Q: The target is a putative transcriptional regulator from Bradyrhizobium: MKARALVAWNVRRIRVDRGIPQEQLAYDAGIDRSYMSGLERQSENPTIDLLDRLAETLGVHLSEFFVQPPKGAATPKTLPKGRKSPRLGSKKQ

The starting minibinder is: SERELRRLEKKIAALEASDSPKLMEIYTAFAREALGAIERELGSHPDTPRIRMYAAIYESIKAYAGELVAANDLPRLKRLARGLVGLYDVVADQ

In silico complex, binder last:
Amino acid sequence: MKARALVAWNVRRIRVDRGIPQEQLAYDAGIDRSYMSGLERQSENPTIDLLDRLAETLGVHLSEFFVQPPKGAATPKTLPKGRKSPRLGSKKQ
Amino acid sequence: SERELRRLEKKIAALEASDSPKLMEIYTAFAREALGAIERELGSHPDTPRIRMYAAIYESIKAYAGELVAANDLPRLKRLARGLVGLYDVVADQ
């Protein structure tokens, strides 16, 4: 999975789980509203400094942006064939 | 190694079912092995700005893992372990 997809999914997961509208997150983090929208649509390539600002605003560690998402209608998948990834954690949200 | 990560994953699944007091030890071992796997994967790629970005993220997560282990913070260490899996995936797809 590409890094932009992983970050986009996790930023949305965290803010939705906390009931934070996208525009509110942008305001609180001091990020342009259209840039925040682009981040969640994977049209922006965020810097480490931007990820740090989002993490601080959301009260999470940067590592939260790399939590592997479950597959859509399919079960969660490990890495592509030839590589193995640990299967961890609860599916609870 | 990936074989060791899979072994630890199976132990975690079993211990989670029993709510075992050894979960902290196993998640610590898992985090250590996953960090090693990420470090090795980073070293297998050309030194590009993108790889340097992932290396900086790796260093931040490694430092955080050390803090959580020292604090015996199992809930956050469990969350971190999931983040380590995702970071490995991203670096490996490079």

A: Every structure and outcome here comes from computation, not from measurement.

Q: Does swapping binder Ala81 to Ser, Gly83 to Ser and Val90 to Trp enhance binding?

A: No, it reduces predicted binding. On helix 4, Ser81 loses a faint contact with target Leu88, Ser83 hydrogen-bonds to the target's Ser63 backbone, and Trp90 reaches target Lys2 as well as Ala3. The binder shifts, and no single swap can be blamed. The starting design remains the template, the best so far.

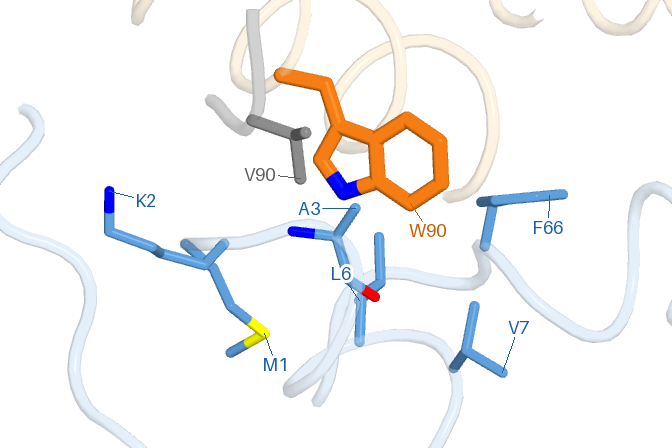
Val90 to Trp, with the old side chain gray, the new one orange and target residues, including Lys2 and Ala3, blue. Throughout, dashed lines are the polar contacts of just the one model drawn; the description keeps to bonds found in a majority of the models.

Q: Would Gly83 to Tyr help or hurt the interaction?

A: Hurt, badly, in the prediction. Glycine lightly touches target Ser63, Phe66 and Val67, while the mutant cannot be placed reliably. There is probably too little room for an aromatic ring.

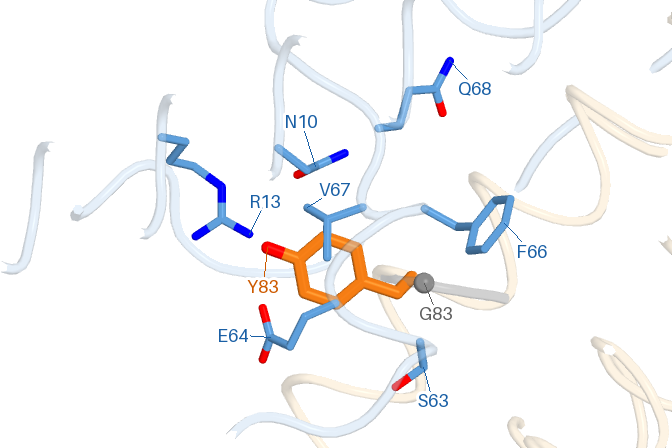
Gly83 to Tyr, laid onto the template's pose, near target Ser63, Phe66 and Val67.

Q: Rank Ile61 to Met against the template: which binds more strongly?

A: The mutant is predicted to, and it becomes the template. On helix 3, isoleucine rests against target Ser63, and the longer, flexible methionine also reaches Phe66. That contact may contribute, though it need not be the whole explanation.

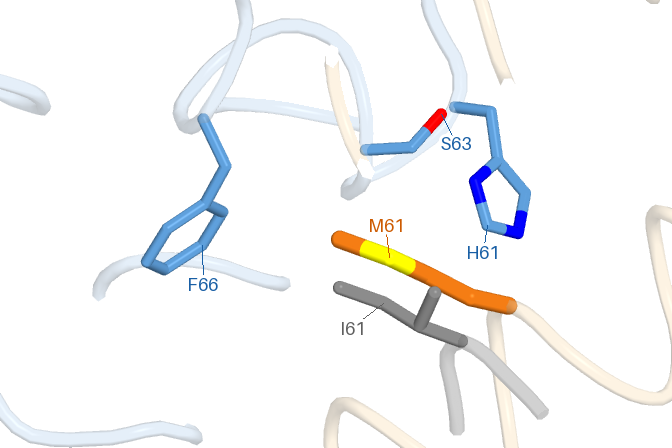
Ile61 to Met beside target His61, Ser63 and Phe66.

Q: Is Ala92 to Leu likely to strengthen binding?

A: Yes, the prediction says so, and Leu92 joins the template. Neither side chain at this helix 4 position holds a target contact, so the effect seems indirect. The binder repositions, with its Glu9 gaining a hydrogen bond to target Gln68 and its Asp93 meeting target Met1.

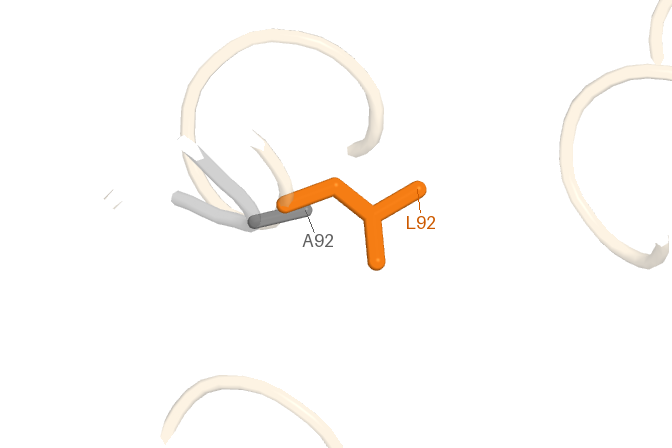
Ala92 to Leu, with no target residue close enough to draw.

Q: True or false: the Ala56 to Met mutant binds less tightly than the template.

A: False; computed binding is roughly equal. Methionine reaches from helix 3 to target Ile48, where alanine has no lasting contact, but this brings no clear benefit. The template keeps Ala56.

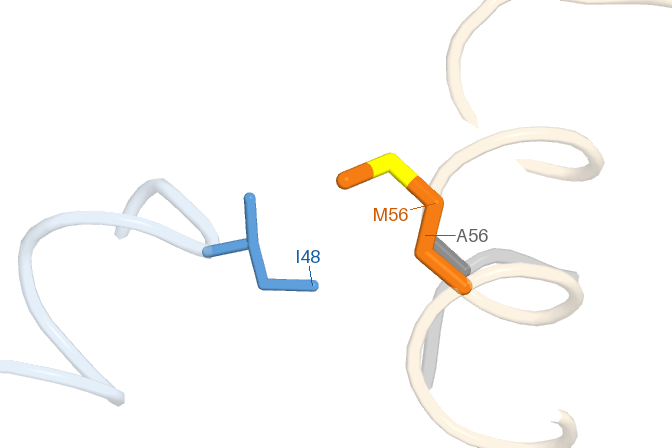
Ala56 to Met beside target Ile48.

Q: Tyr64 to Arg would impair recognition of the target. True?

A: True, predicted recognition is severely impaired. Both residues lie against target His61 from helix 3, but the binder shifts. Its Glu9 trades target Gln68 for Arg87, its Asp93 leaves target Met1, and its Arg82 gains hydrogen bonds to the Gln68 backbone. Tyrosine's ring may seat better against histidine than a flexible, charged chain does.

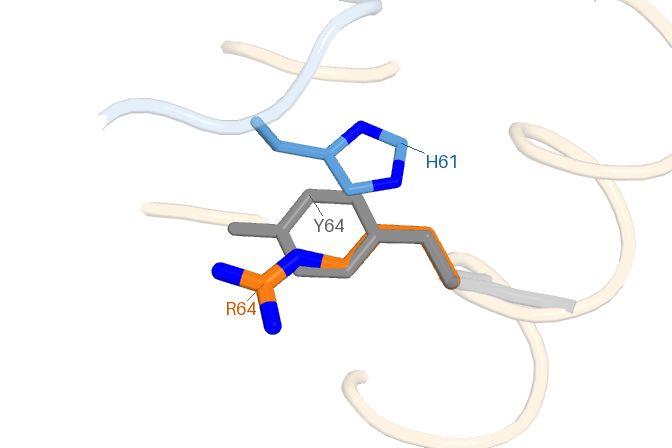
Tyr64 to Arg beside target His61, with the old binder laid onto the new pose.

Q: Does Glu9 to Arg enhance binding?

A: No, modelled binding drops. From helix 1, glutamate both hydrogen-bonds to and nestles against target Gln68, whereas arginine keeps only the bond. The looser fit or the reversed charge could be responsible.

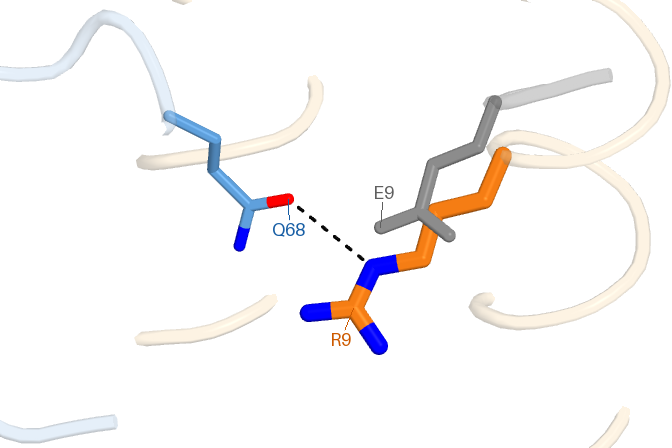
Glu9 to Arg beside target Gln68.

Q: Would Val85 to Leu help or hurt?

A: Neither, really, by the prediction. Both side chains only graze target Gln68 from helix 4, so the extra carbon apparently finds nothing useful. Val85 stays.

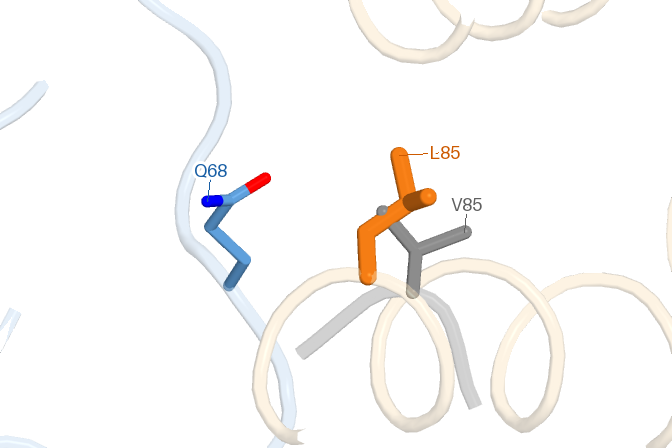
Val85 to Leu near target Gln68.

Q: Which binds more strongly, the Met61 to Ser mutant or the template?

A: Neither; their predictions look equivalent, and Met61 stays. Serine gives up methionine's packing against target Ser63 and Phe66, merely brushing His61 and Ser63. Meanwhile, binder Ser60 gains a backbone hydrogen bond to target His61, binder Val90 meets Phe66, and binder Arg50 nears the like-charged target Arg4. The new bond and packing may offset the loss.

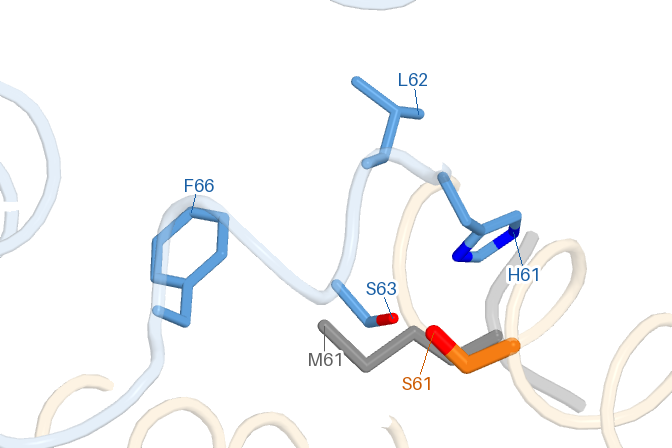
Met61 to Ser near target His61, Ser63 and Phe66.

Q: Is Arg79 to Trp likely to strengthen binding?

A: No, it is predicted to be neutral. On helix 4, arginine forms a salt bridge with target Glu64, while tryptophan instead leans on Arg13 and Val67. Packing seems to make up for the lost charge pair, and the template is unchanged.

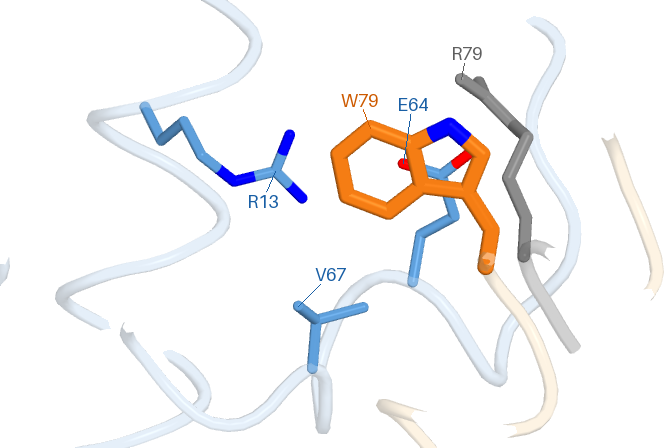
Arg79 to Trp among target Arg13, Glu64 and Val67.

Q: True or false: the Leu80 to Ser mutant binds less tightly.

A: True, it is expected to. Leucine's slight touch on target Ser63 disappears, as does binder Asp93's contact with target Met1. So small a contact explains little, but serine favors helices less than leucine and might unsettle helix 4.

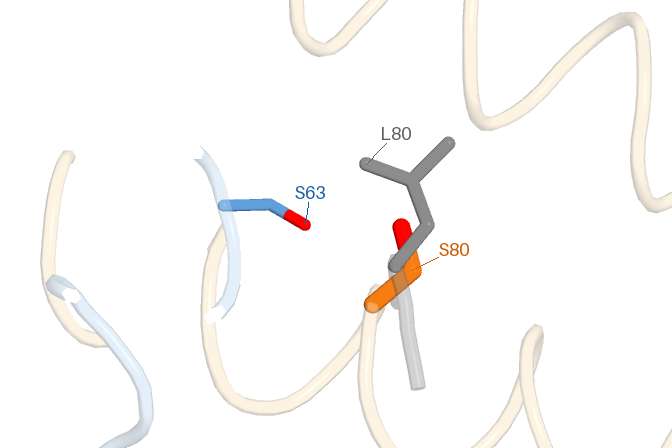
Leu80 to Ser near target Ser63.

Q: Ser60 to Tyr would impair recognition. True?

A: True, and the predicted loss is large. Serine on helix 3 hydrogen-bonds to target His61, and tyrosine exchanges that bond for contact with Leu62. A small polar group seems to suit this spot better than a bulky ring.

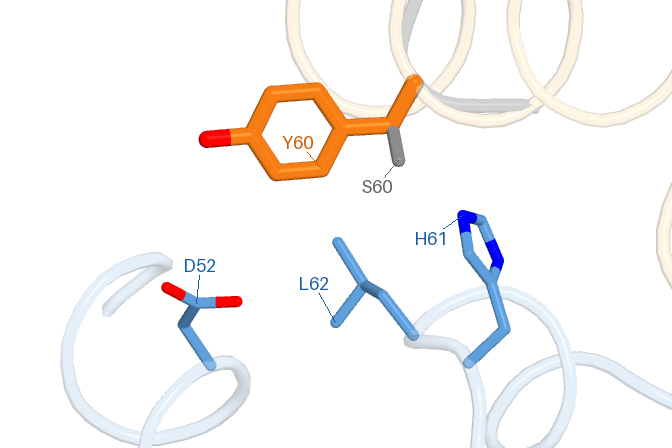
Ser60 to Tyr near target Asp52, His61 and Leu62, with the old binder laid onto the new pose.

Q: Does combining Gly83 to Ile, Leu87 to Asp and Asp93 to Thr enhance binding?

A: No, it greatly reduces computed binding. Along helix 4, Ile83 presses on target Ser63 and Val67, Asp87 replaces leucine's Phe66 contact with a hydrogen bond to Gln68, and Thr93 loses both Met1 and a salt bridge to Lys2. The binder moves, and other contacts break, including its Glu9 bond to Gln68. Crowding, charge near a hydrophobic patch and the missing bridge could all contribute.

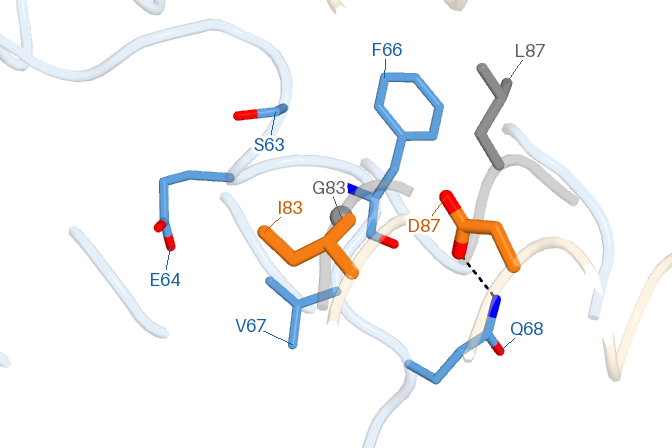
Gly83 to Ile and Leu87 to Asp near target Ser63, Phe66, Val67 and Gln68.

Q: Would Glu9 to Leu, Ile57 to Leu and Val90 to Arg together help or hurt?

A: They are predicted to hurt greatly. In the template, Glu9 bonds to target Gln68, Ile57 on helix 3 covers target Ile48, Leu62 and Phe66, and Val90 meets target Ala3. The mutant has no dependable placement, so contacts cannot show which swap matters.

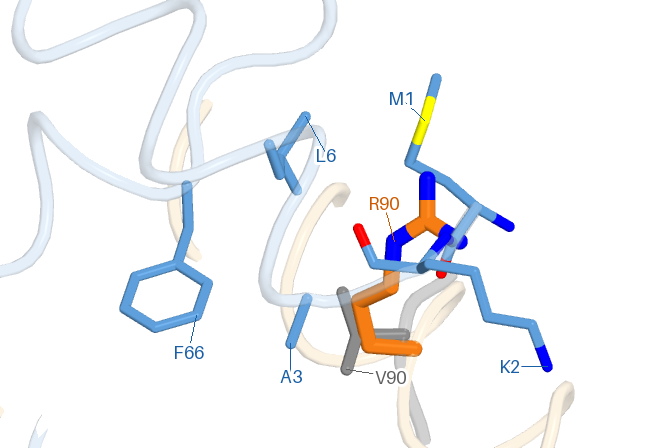
Val90 to Arg, laid onto the template's pose, near target Lys2, Ala3 and Phe66.

Q: How does Gly83 to Gln rank against the template?

A: The template is predicted to bind far more strongly. Glycine's close approach to target Ser63, Phe66 and Val67 gives way to an uncertain arrangement. Since flexible glutamine fares like tyrosine, size is the likely problem.

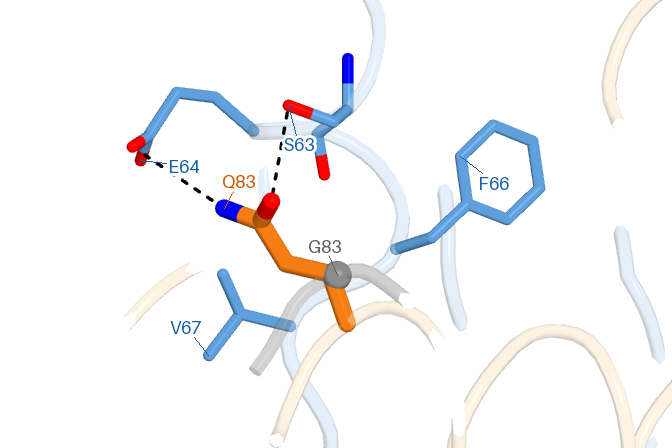
Gly83 to Gln near target Ser63, Phe66 and Val67.

Q: Are Ala56 to Met, Gly83 to Ala and Leu92 to Ala together likely to strengthen binding?

A: Yes, predicted binding improves, and all three enter the template. Ala83 sits against target Ser63, Phe66 and Val67, which glycine only skims. Met56 grazes target Ile48, and position 92 still holds no contact. Binder Arg82 leaves target Val67 and hydrogen-bonds to Gln68, binder Asp89 loses its Gln68 bond, and binder Arg50 nears target Arg4. A methyl group filling a small gap at 83 is plausible, but no mutant isolates it.

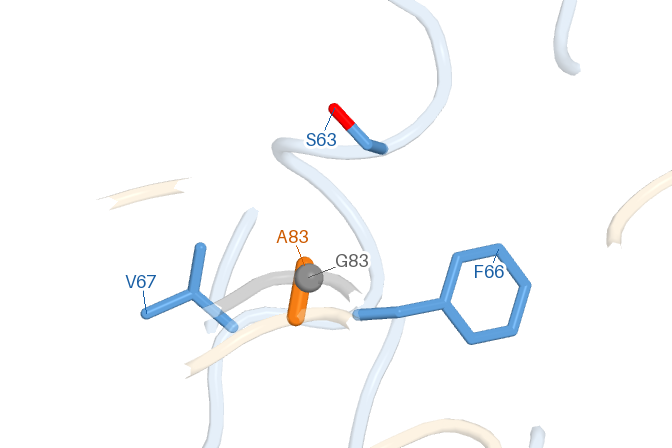
Gly83 to Ala beside target Ser63, Phe66 and Val67.

Q: True or false: the Ala83 to Leu mutant binds less tightly.

A: True, far less tightly in the prediction. Alanine fits against target Ser63, Phe66 and Val67, but with leucine no trustworthy pose emerges. Even a hydrophobic side chain apparently must be small here.

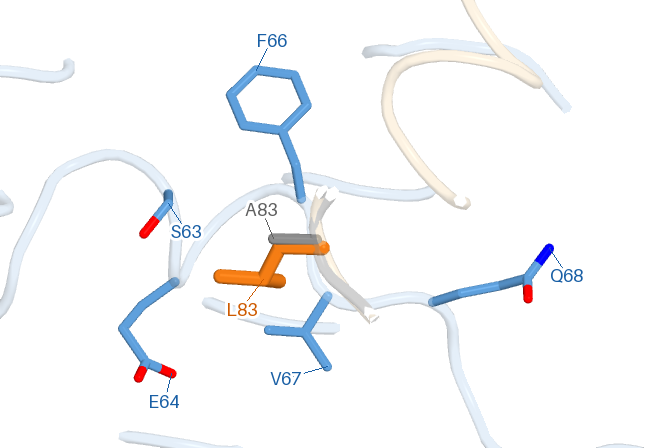
Ala83 to Leu, laid onto the template's pose, near target Ser63, Phe66 and Val67.

Q: Leu5 to Ile, Ile57 to Val and Val90 to Lys would impair recognition. True?

A: True, modelled recognition falls sharply. On helix 1, Ile5 loses a faint touch on target Gln68. Val57 keeps target Phe66 but loses Ile48, while Lys90 keeps target Ala3 and bonds to the Met1 backbone. Binder Asp89 loses its own bond there, and binder Tyr54 leaves Ala3. Thinner hydrophobic packing may matter, but the swaps cannot be separated.

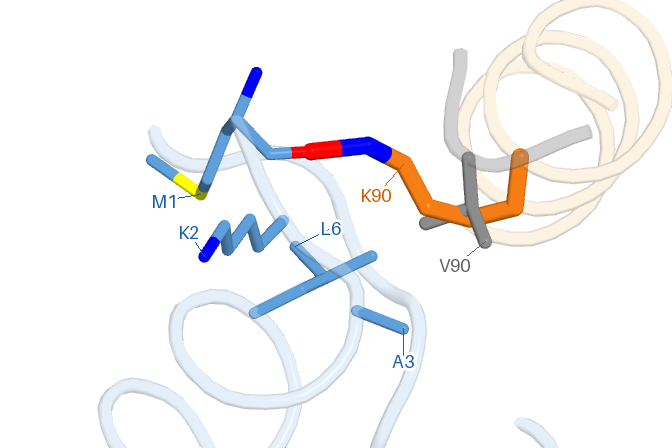
Val90 to Lys near target Met1, Lys2, Ala3 and Leu6.

Q: Which design is best overall?

A: The one carrying Ala56 to Met, Ile61 to Met and Gly83 to Ala, with position 92 back at alanine. It is predicted to bind far better than the start, with a confidently modelled interface.

Its sequence is: SERELRRLEKKIAALEASDSPKLMEIYTAFAREALGAIERELGSHPDTPRIRMYAMIYESMKAYAGELVAANDLPRLKRLARALVGLYDVVADQ

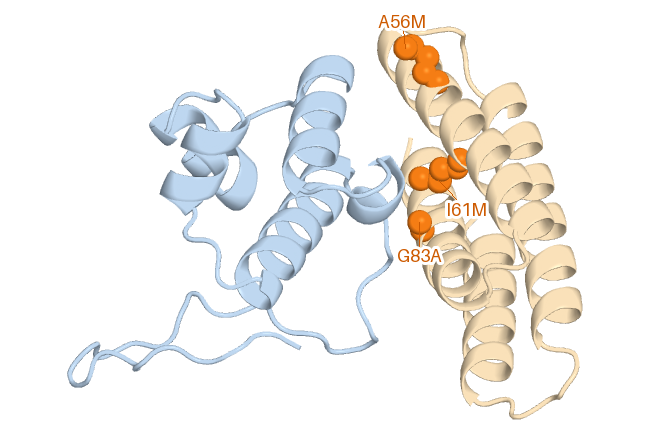
The final complex, with the target pale blue, the binder pale orange and side chains that differ from the start as orange spheres.

Q: What does this target want from a binder?

A: The predictions favor a hydrophobic face on helices 3 and 4. Binder Met53 and Ile57 cover target Ile48; binder Ile57, Met61 and Ala83 gather around target Phe66; and binder Tyr54 and Val90 meet target Ala3. Position 83 does best when tiny, while 61 also tolerates serine.

Around that face, they favor the binder's small polar Ser60 and aromatic Tyr64 at target His61, along with its Leu80 and its Glu9 at target Gln68. The best design also bonds Arg82 to Gln68 and pairs Arg79 and Asp93 with target Glu64 and Lys2, though tryptophan serves about equally at 79.

They disfavor bulk at 83, tyrosine at 60, arginine at 9 or 64, and serine at 80. Changes at 57, 87, 90 and 93 fare poorly too, but appear only in combinations, so their individual costs are uncertain.